Substitutions in a nanobody against an arsenate reductase family protein

The target is an arsenate reductase family protein, with this sequence: MTPLFLQYPACSTCQKAKKWLIENNIEYTNRLIVEDNPTVEELKAWIPRSGLPIKKFFNTSGLVYKELKLSEKLPSMTEEEQIALLATNGKLVKRPLVVTDSFVLVGFKPDEWEKLK
The binder is a nanobody, numbered sequentially along the chain shown, and its starting sequence is: QVQLQESGGGLVQPGGSLRLSCTASESISSMQAIGWYRQISGKERELVARIMIKYNYPDYSDSVKGRFTITRDNTKNTVYLQMNSLKRGDTAVYYCNARLLEGGLTRNIWGQGTQVTVSS

Computed backbone of the complex, before any changes:
Amino acid sequence: MTPLFLQYPACSTCQKAKKWLIENNIEYTNRLIVEDNPTVEELKAWIPRSGLPIKKFFNTSGLVYKELKLSEKLPSMTEEEQIALLATNGKLVKRPLVVTDSFVLVGFKPDEWEKLK
Amino acid sequence: QVQLQESGGGLVQPGGSLRLSCTASESISSMQAIGWYRQISGKERELVARIMIKYNYPDYSDSVKGRFTITRDNTKNTVYLQMNSLKRGDTAVYYCNARLLEGGLTRNIWGQGTQVTVSS
Repeated sequence: MTPLFLQYPACSTCQKAKKWLIENNIEYTNRLIVEDNPTVEELKAWIPRSGLPIKKFFNTSGLVYKELKLSEKLPSMTEEEQIALLATNGKLVKRPLVVTDSFVLVGFKPDEWEKLK
Repeated sequence: QVQLQESGGGLVQPGGSLRLSCTASESISSMQAIGWYRQISGKERELVARIMIKYNYPDYSDSVKGRFTITRDNTKNTVYLQMNSLKRGDTAVYYCNARLLEGGLTRNIWGQGTQVTVSS
């Protein structure tokens, strides 16, 4: 499977990740995380494939996260509610993401991204 | 199936205003999100504005923030996009989009689009 790269072009971290992919000759399918934001069924599959807790999928530094006061609300929400929330607005989703058949990478961490090679 | 019908597009001079309407065939209060995308000729479709329904939270792309306002009228199942201070770069086909859950699965519903042309 060609890796799926979900990114926001104006984000500096996403720009660094894109440069890294190109420099390492890694093919990828591009997906705009804001315009074509993840669905509920995608998140249900991707979160366990990442091996990370659902909280790692939230863009906690983002304006939408802060304005909705999600740091106070998330602890009282079920995982199903949190997934539904993530699926409503791509600005809430941590970026970049890389999705493959066997693993999901959350945020740009070059050491972890070595498995794409 | 949920259907979306846009109206209000047309020709306007730079600096002018238009109001787009999007009427849903079912209640918008149960949707996850509803709003507008646009496709500028030769470019990919981009998000313009969206309301996160449960949170009554309007969100805007940077290119329209401060000029466009999204509002809703649940009694008419209608969402409005007030577009002020229009620029030639706002010329596009504007599409209404709704995101909803059916049987626990995400569904994206699109309108047919309405043309907005900003030209002198």
Every structure and every binding outcome described here is computed, and none has been measured.

1. Say whether M52I + Y55L + R107E, two changes in CDR2 and one in CDR3, raises predicted binding over the baseline, here the starting design. It doesn't; predicted binding falls by a large margin. In the baseline, Met52 packs against the target's Leu68, Thr88 and Asn89, Tyr55 against its Leu68 and Leu85, and Arg107 only grazes its Glu41. The variant has no reliable modelled placement, so its new contacts cannot be read. One plausible factor is that Glu107 brings negative charge near the target's Glu41, but the three changes are not separated. The baseline stays.

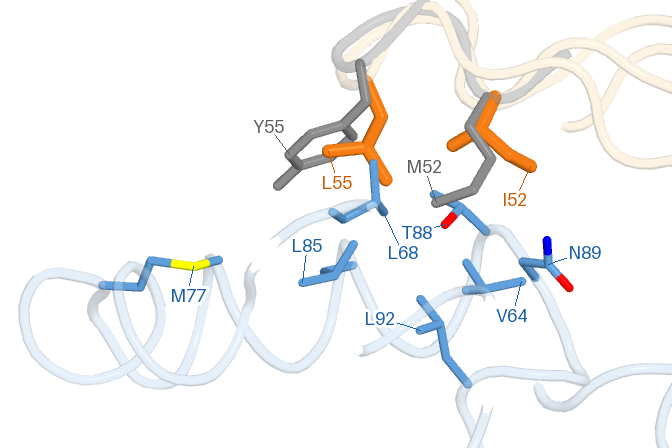
M52I and Y55L laid onto the earlier design's pose, with the old side chains gray, the new ones orange, and the target's Val64, Leu68, Met77, Leu85, Thr88, Asn89 and Leu92 blue. Each close-up shows one of several predicted models, with close polar atoms joined by dashes; the description keeps to bonds found in a majority of the models.

2. Is the A33V candidate, changed in CDR1, predicted to be the better binder? No, it is predicted worse. Ala33 makes only a slight contact with the target's Thr88, and Val33 does the same. The substitution adds a little nonpolar bulk, yet the listed contacts do not change, so they do not explain the decline. The baseline keeps Ala33.

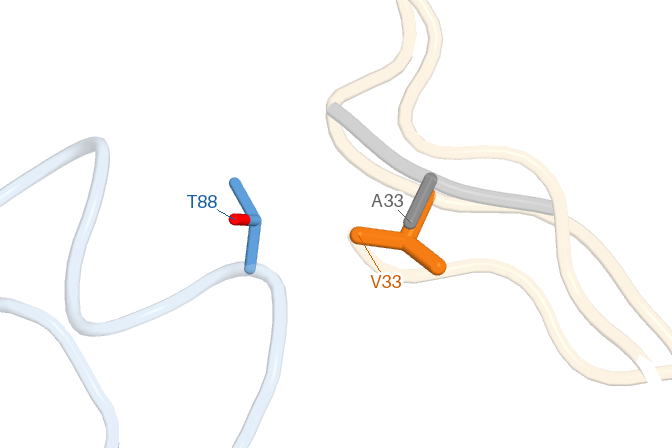
A33V beside the target's Thr88.

3. How does predicted binding shift, if at all, with M52Q in CDR2? It shifts downward. Met52 touches the target's Leu68, Thr88 and Asn89; Gln52 keeps only Thr88. Elsewhere, Tyr55 gains packing on the target's Lys73, while the binder's Leu47 loses the hydrogen bond its backbone made to the target's Glu35. A likely reason is that a polar amide suits this packing position less well than a nonpolar side chain. Met52 remains in the baseline.

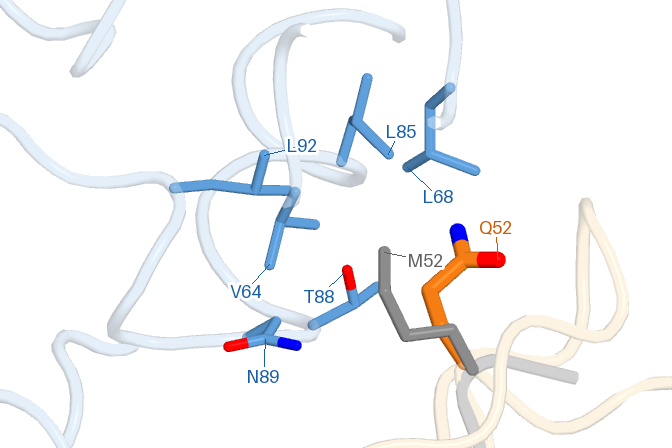
M52Q with the target's Val64, Leu68, Leu85, Thr88, Asn89 and Leu92.

4. Would M52I, taken alone, tighten or loosen the predicted grip on the target? Tighten it. Ile52 still packs on the target's Thr88 and Asn89 but gives up Leu68. Around it, Ala33 now packs on Thr88 and Tyr55 on the target's Lys73, while Gln32 loses its packing on Thr88. Gln52 also lost Leu68, so that loss does not separate the two results; the inference is that a nonpolar side chain suits this position. M52I is carried forward, and the baseline now has Ile52.

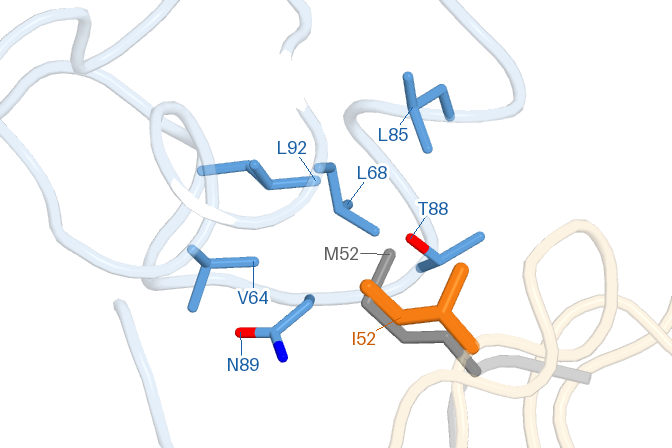
M52I with the target's Val64, Leu68, Leu85, Thr88, Asn89 and Leu92.

5. If you tried D59Y + R99W + T106S, one change in CDR2 and two in CDR3, what outcome for binding would you anticipate? A steep predicted decline. In the baseline, Asp59 forms a salt bridge with the target's Lys91 and a hydrogen bond to its Asn89. The side chain of Arg99 hydrogen-bonds to Asn37 and to the backbone of Asn37, Pro38 and Ala87, and Thr106 sits against Thr39, Val40 and Glu41. The variant's pose is too uncertain to show what replaces these. Losing the charges of Asp59 and Arg99 probably hurts, but the shares cannot be divided. The baseline is unchanged.

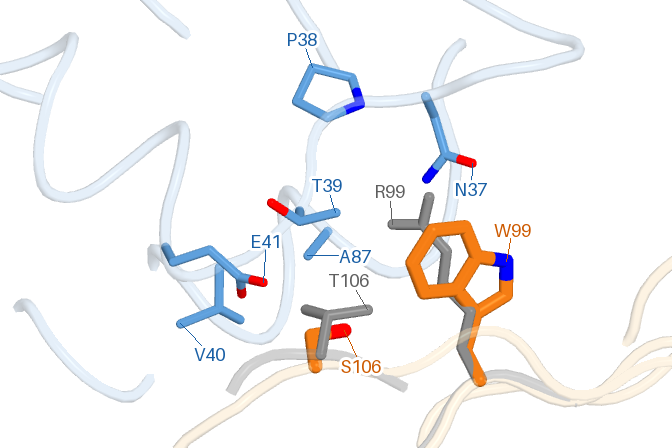
R99W and T106S laid onto the earlier design's pose, with the target's Asn37, Pro38, Thr39, Val40, Glu41 and Ala87.

6. Should you expect Y55W in CDR2 to leave predicted binding intact, or change it? Change it, much for the worse. Trp55 keeps Tyr55's packing on the target's Leu68, Lys73 and Leu85 and even adds Met77, while Ala33 loses its packing on Thr88. The contacts at position 55 therefore do not account for so large a drop. The larger side chain may simply be too big here, though that is only an inference. Tyr55 stays.

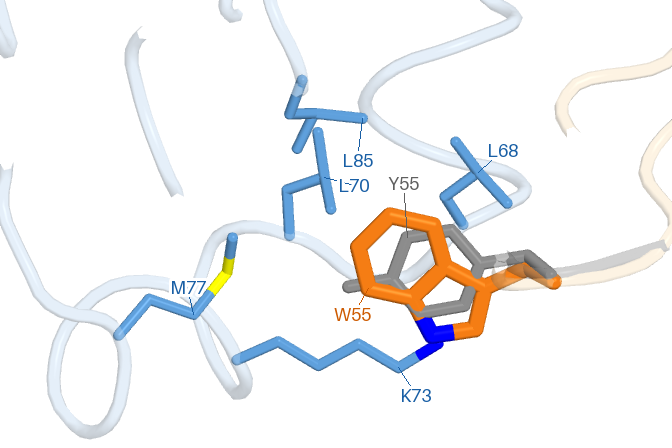
Y55W with the target's Leu68, Leu70, Lys73, Met77 and Leu85.

7. Say whether Y55F, at the same position, raises predicted binding. It doesn't; predicted binding is about flat. Phe55 retains the packing on the target's Leu68, Lys73 and Leu85 and adds Leu70. Tyr55 shows no hydrogen bond to the target, so its hydroxyl probably matters little, while the aromatic ring is kept. With no clear gain, the baseline retains Tyr55.

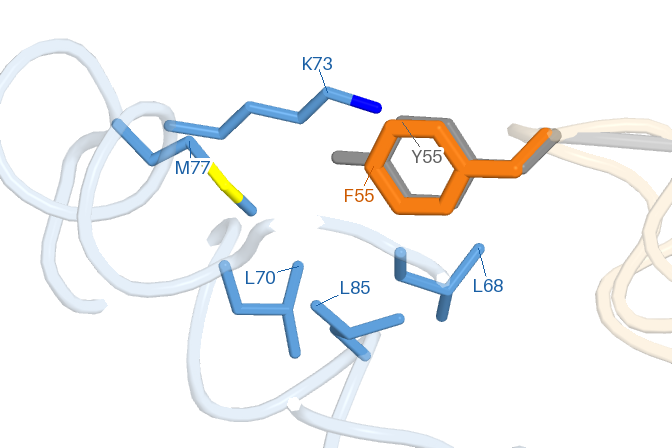
Y55F with the target's Leu68, Leu70, Lys73, Met77 and Leu85.

8. Is the I52P + R99Y + L101E candidate, with one change in CDR2 and two in CDR3, predicted to be the better binder? No, it is predicted far worse. Ile52 packs on the target's Thr88 and Asn89, Arg99 holds Asn37 and nearby backbone through hydrogen bonds, and Leu101 packs on Val40. None of this can be traced in the variant, whose modelled placement is unreliable. Glu101 would set a charge against nonpolar Val40, a plausible handicap, but any of the three could be responsible. The baseline does not move.

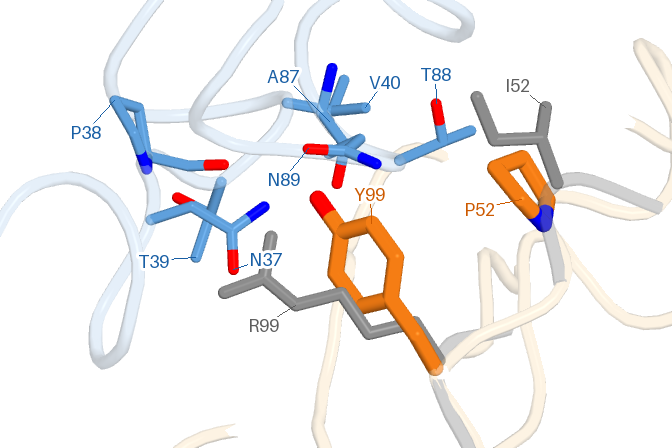
R99Y and I52P laid onto the earlier design's pose, with the target's Asn37, Pro38, Thr39, Val40, Ala87, Thr88 and Asn89.

9. How does predicted binding shift, if at all, with I53V + K54R + L105R, two changes in CDR2 and one in CDR3? It shifts upward. Position 53 has no steady target contact before or after. Lys54 had none either, whereas Arg54 forms a salt bridge with the target's Glu81. Leu105 packed on the target's Glu41; Arg105 still does and adds a salt bridge. Pairing positive with negative charge is a likely source of the gain, though this result does not say which substitution supplies it. All three enter the baseline.

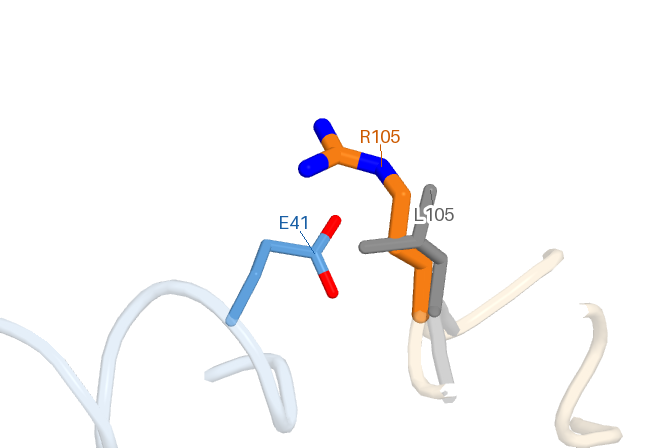
L105R beside the target's Glu41.

10. Would Y57R in CDR2 tighten or loosen the predicted grip? Loosen it, severely. Tyr57 packs on the target's Val64, Glu67 and Leu68 and hydrogen-bonds to Glu67. Arginine might seem attractive beside an acidic residue, but the variant yields no dependable pose in which to see such a pairing. The probable cost is the aromatic side chain that served the nonpolar neighbors Val64 and Leu68. Tyr57 is kept.

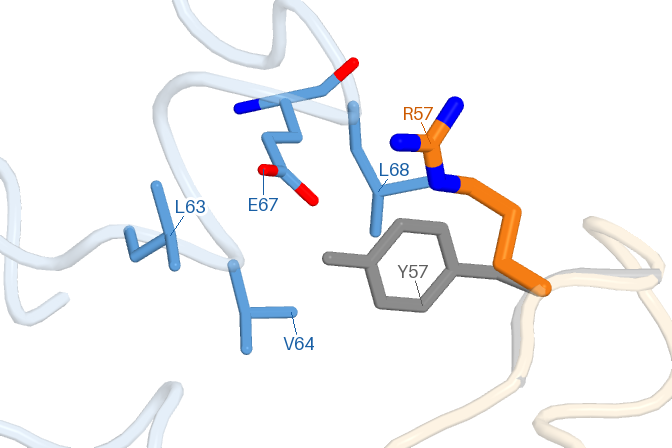
Y57R laid onto the earlier design's pose, with the target's Leu63, Val64, Glu67 and Leu68.

11. If you tried R105L in CDR3, restoring the original leucine, what outcome for binding would you anticipate? Essentially no predicted change. Leu105 still packs on the target's Glu41 but lacks the salt bridge. That bridge therefore seems to add little by itself, perhaps because the packing persists without it. Arg105 stays in the baseline.

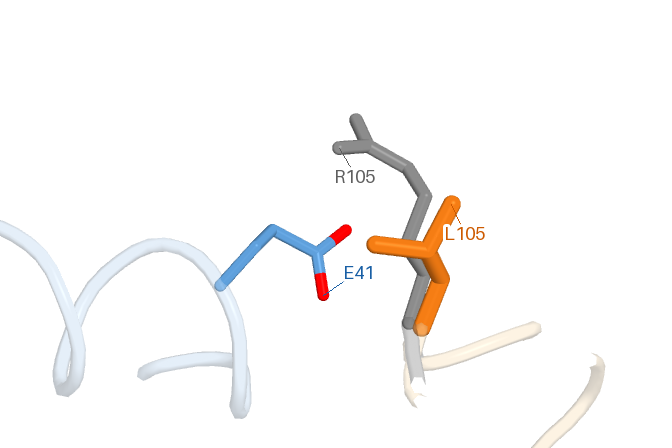
R105L beside the target's Glu41.

12. Should you expect Y55F, now tried on the updated baseline, to leave predicted binding intact, or change it? Leave it about intact. As before, Phe55 keeps the target's Leu68, Lys73 and Leu85 and adds Leu70. The repeated result supports the inference that the ring matters here more than the hydroxyl. Tyr55 remains.

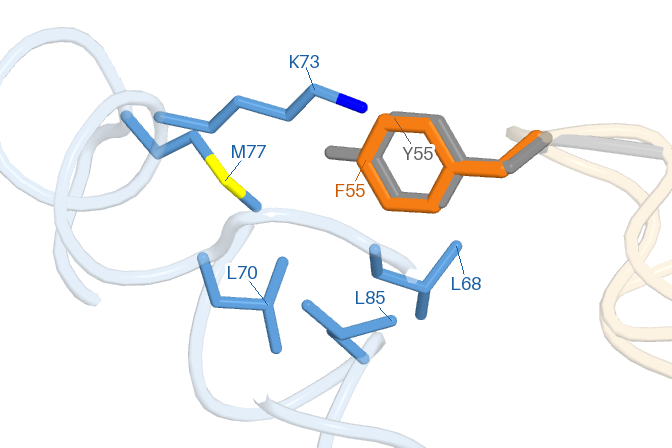
Y55F on the updated baseline, with the target's Leu68, Leu70, Lys73, Met77 and Leu85.

13. Say whether D59I in CDR2 raises predicted binding. It doesn't; it lowers it greatly. Asp59 forms a salt bridge with the target's Lys91 and a hydrogen bond to Asn89. Ile59 still packs on both residues and adds Val64, but it can make neither polar interaction. Nonpolar contact is apparently a poor substitute for a negative charge facing a lysine. Asp59 stays.

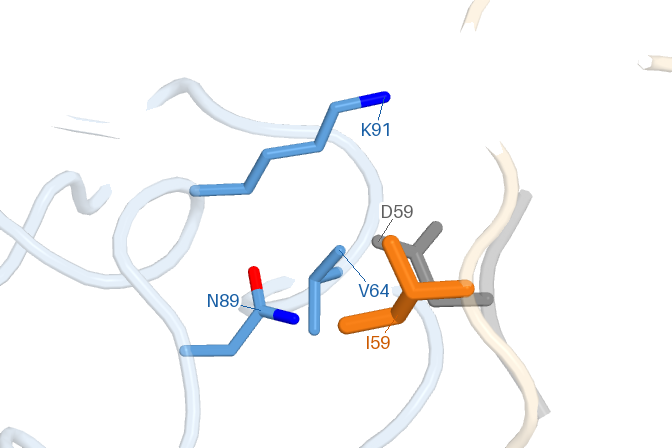
D59I with the target's Val64, Asn89 and Lys91.

14. Is the R54Y candidate, changed in CDR2, predicted to be the better binder? No, it is predicted far worse. Arg54's salt bridge with the target's Glu81 disappears, and Tyr54 has no steady contact to replace it. The original Lys54 lacked a steady contact too, so the missing bridge may not be the whole story; a positive charge near Glu81 may itself be useful. The baseline keeps Arg54.

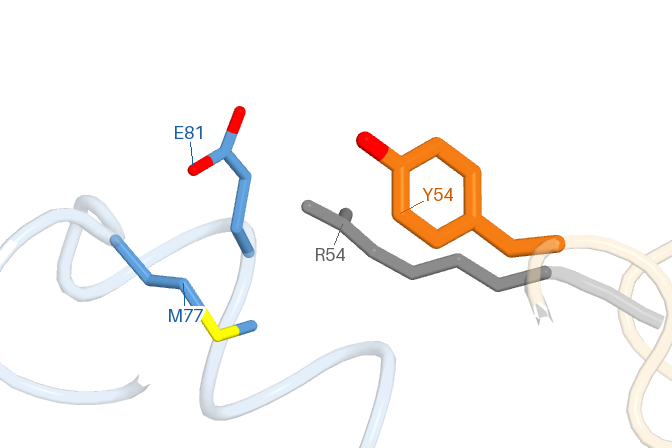
R54Y with the target's Met77 and Glu81.

15. How does predicted binding shift, if at all, with Q32F + I52S + Y57H, one change in CDR1 and two in CDR2? It shifts sharply downward. Gln32 makes only slight contact with the target's Ala84 and Thr88, but Ile52 packs on Thr88 and Asn89, and Tyr57 on Val64, Glu67 and Leu68. The model gives no trustworthy pose for the variant. Small, polar Ser52 probably fills the nonpolar role of Ile52 poorly, though the three effects remain entangled. The baseline holds.

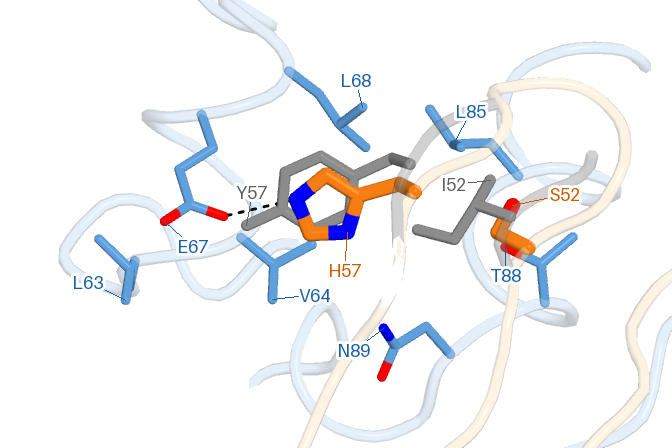
Y57H and I52S with the target's Leu63, Val64, Glu67, Leu68, Leu85, Thr88 and Asn89.

16. Would Y55G in CDR2 tighten or loosen the predicted grip? Loosen it, by a large margin. Tyr55 packs on the target's Leu68, Lys73 and Leu85. Glycine has no side chain with which to do so, the likely reason for the drop, and the variant's pose cannot be modelled with confidence. Tyr55 stays in place.

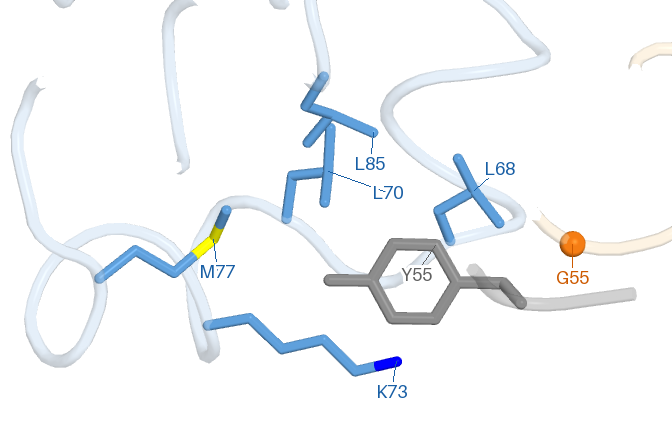
Y55G with the target's Leu68, Leu70, Lys73, Met77 and Leu85.

The best design overall is the baseline left standing, which carries M52I + I53V + K54R + L105R and is predicted to bind better than the starting design. Its sequence is: QVQLQESGGGLVQPGGSLRLSCTASESISSMQAIGWYRQISGKERELVARIIVRYNYPDYSDSVKGRFTITRDNTKNTVYLQMNSLKRGDTAVYYCNARLLEGGRTRNIWGQGTQVTVSS

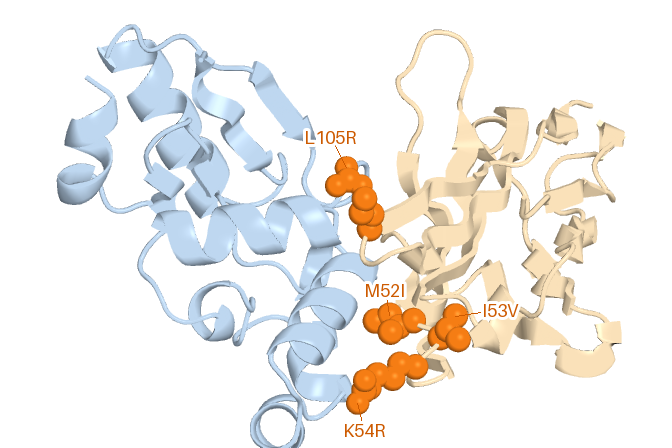
The whole final complex, with the target pale blue, the binder pale orange, and the side chains that differ from the start shown as orange spheres.

What does this target want from a binder? The predictions favor a CDR2 that combines nonpolar packing with well-placed charge. Position 52 favors isoleucine over methionine, and glutamine does worse than either. Position 55 wants an aromatic ring of moderate size: tyrosine and phenylalanine are about equal, while tryptophan and glycine are both costly. Position 57 favors tyrosine over arginine beside the target's Val64, Glu67 and Leu68. Position 59 calls for aspartate, facing Lys91, and isoleucine cannot stand in for it. Position 54 favors arginine over tyrosine near Glu81; its advantage over lysine is likely but was seen only alongside other changes.

In CDR3, Arg99 reaches Asn37 and nearby backbone, and Leu101 packs on Val40. Both look worth keeping, although they were altered only in combinations that failed in prediction. Position 105 tolerates arginine or leucine about equally. In CDR1, Ala33 is better left small. The predictions advise against giving up the charge at 59, putting a polar amide at 52, or changing the size of the side chain at 55 drastically in either direction.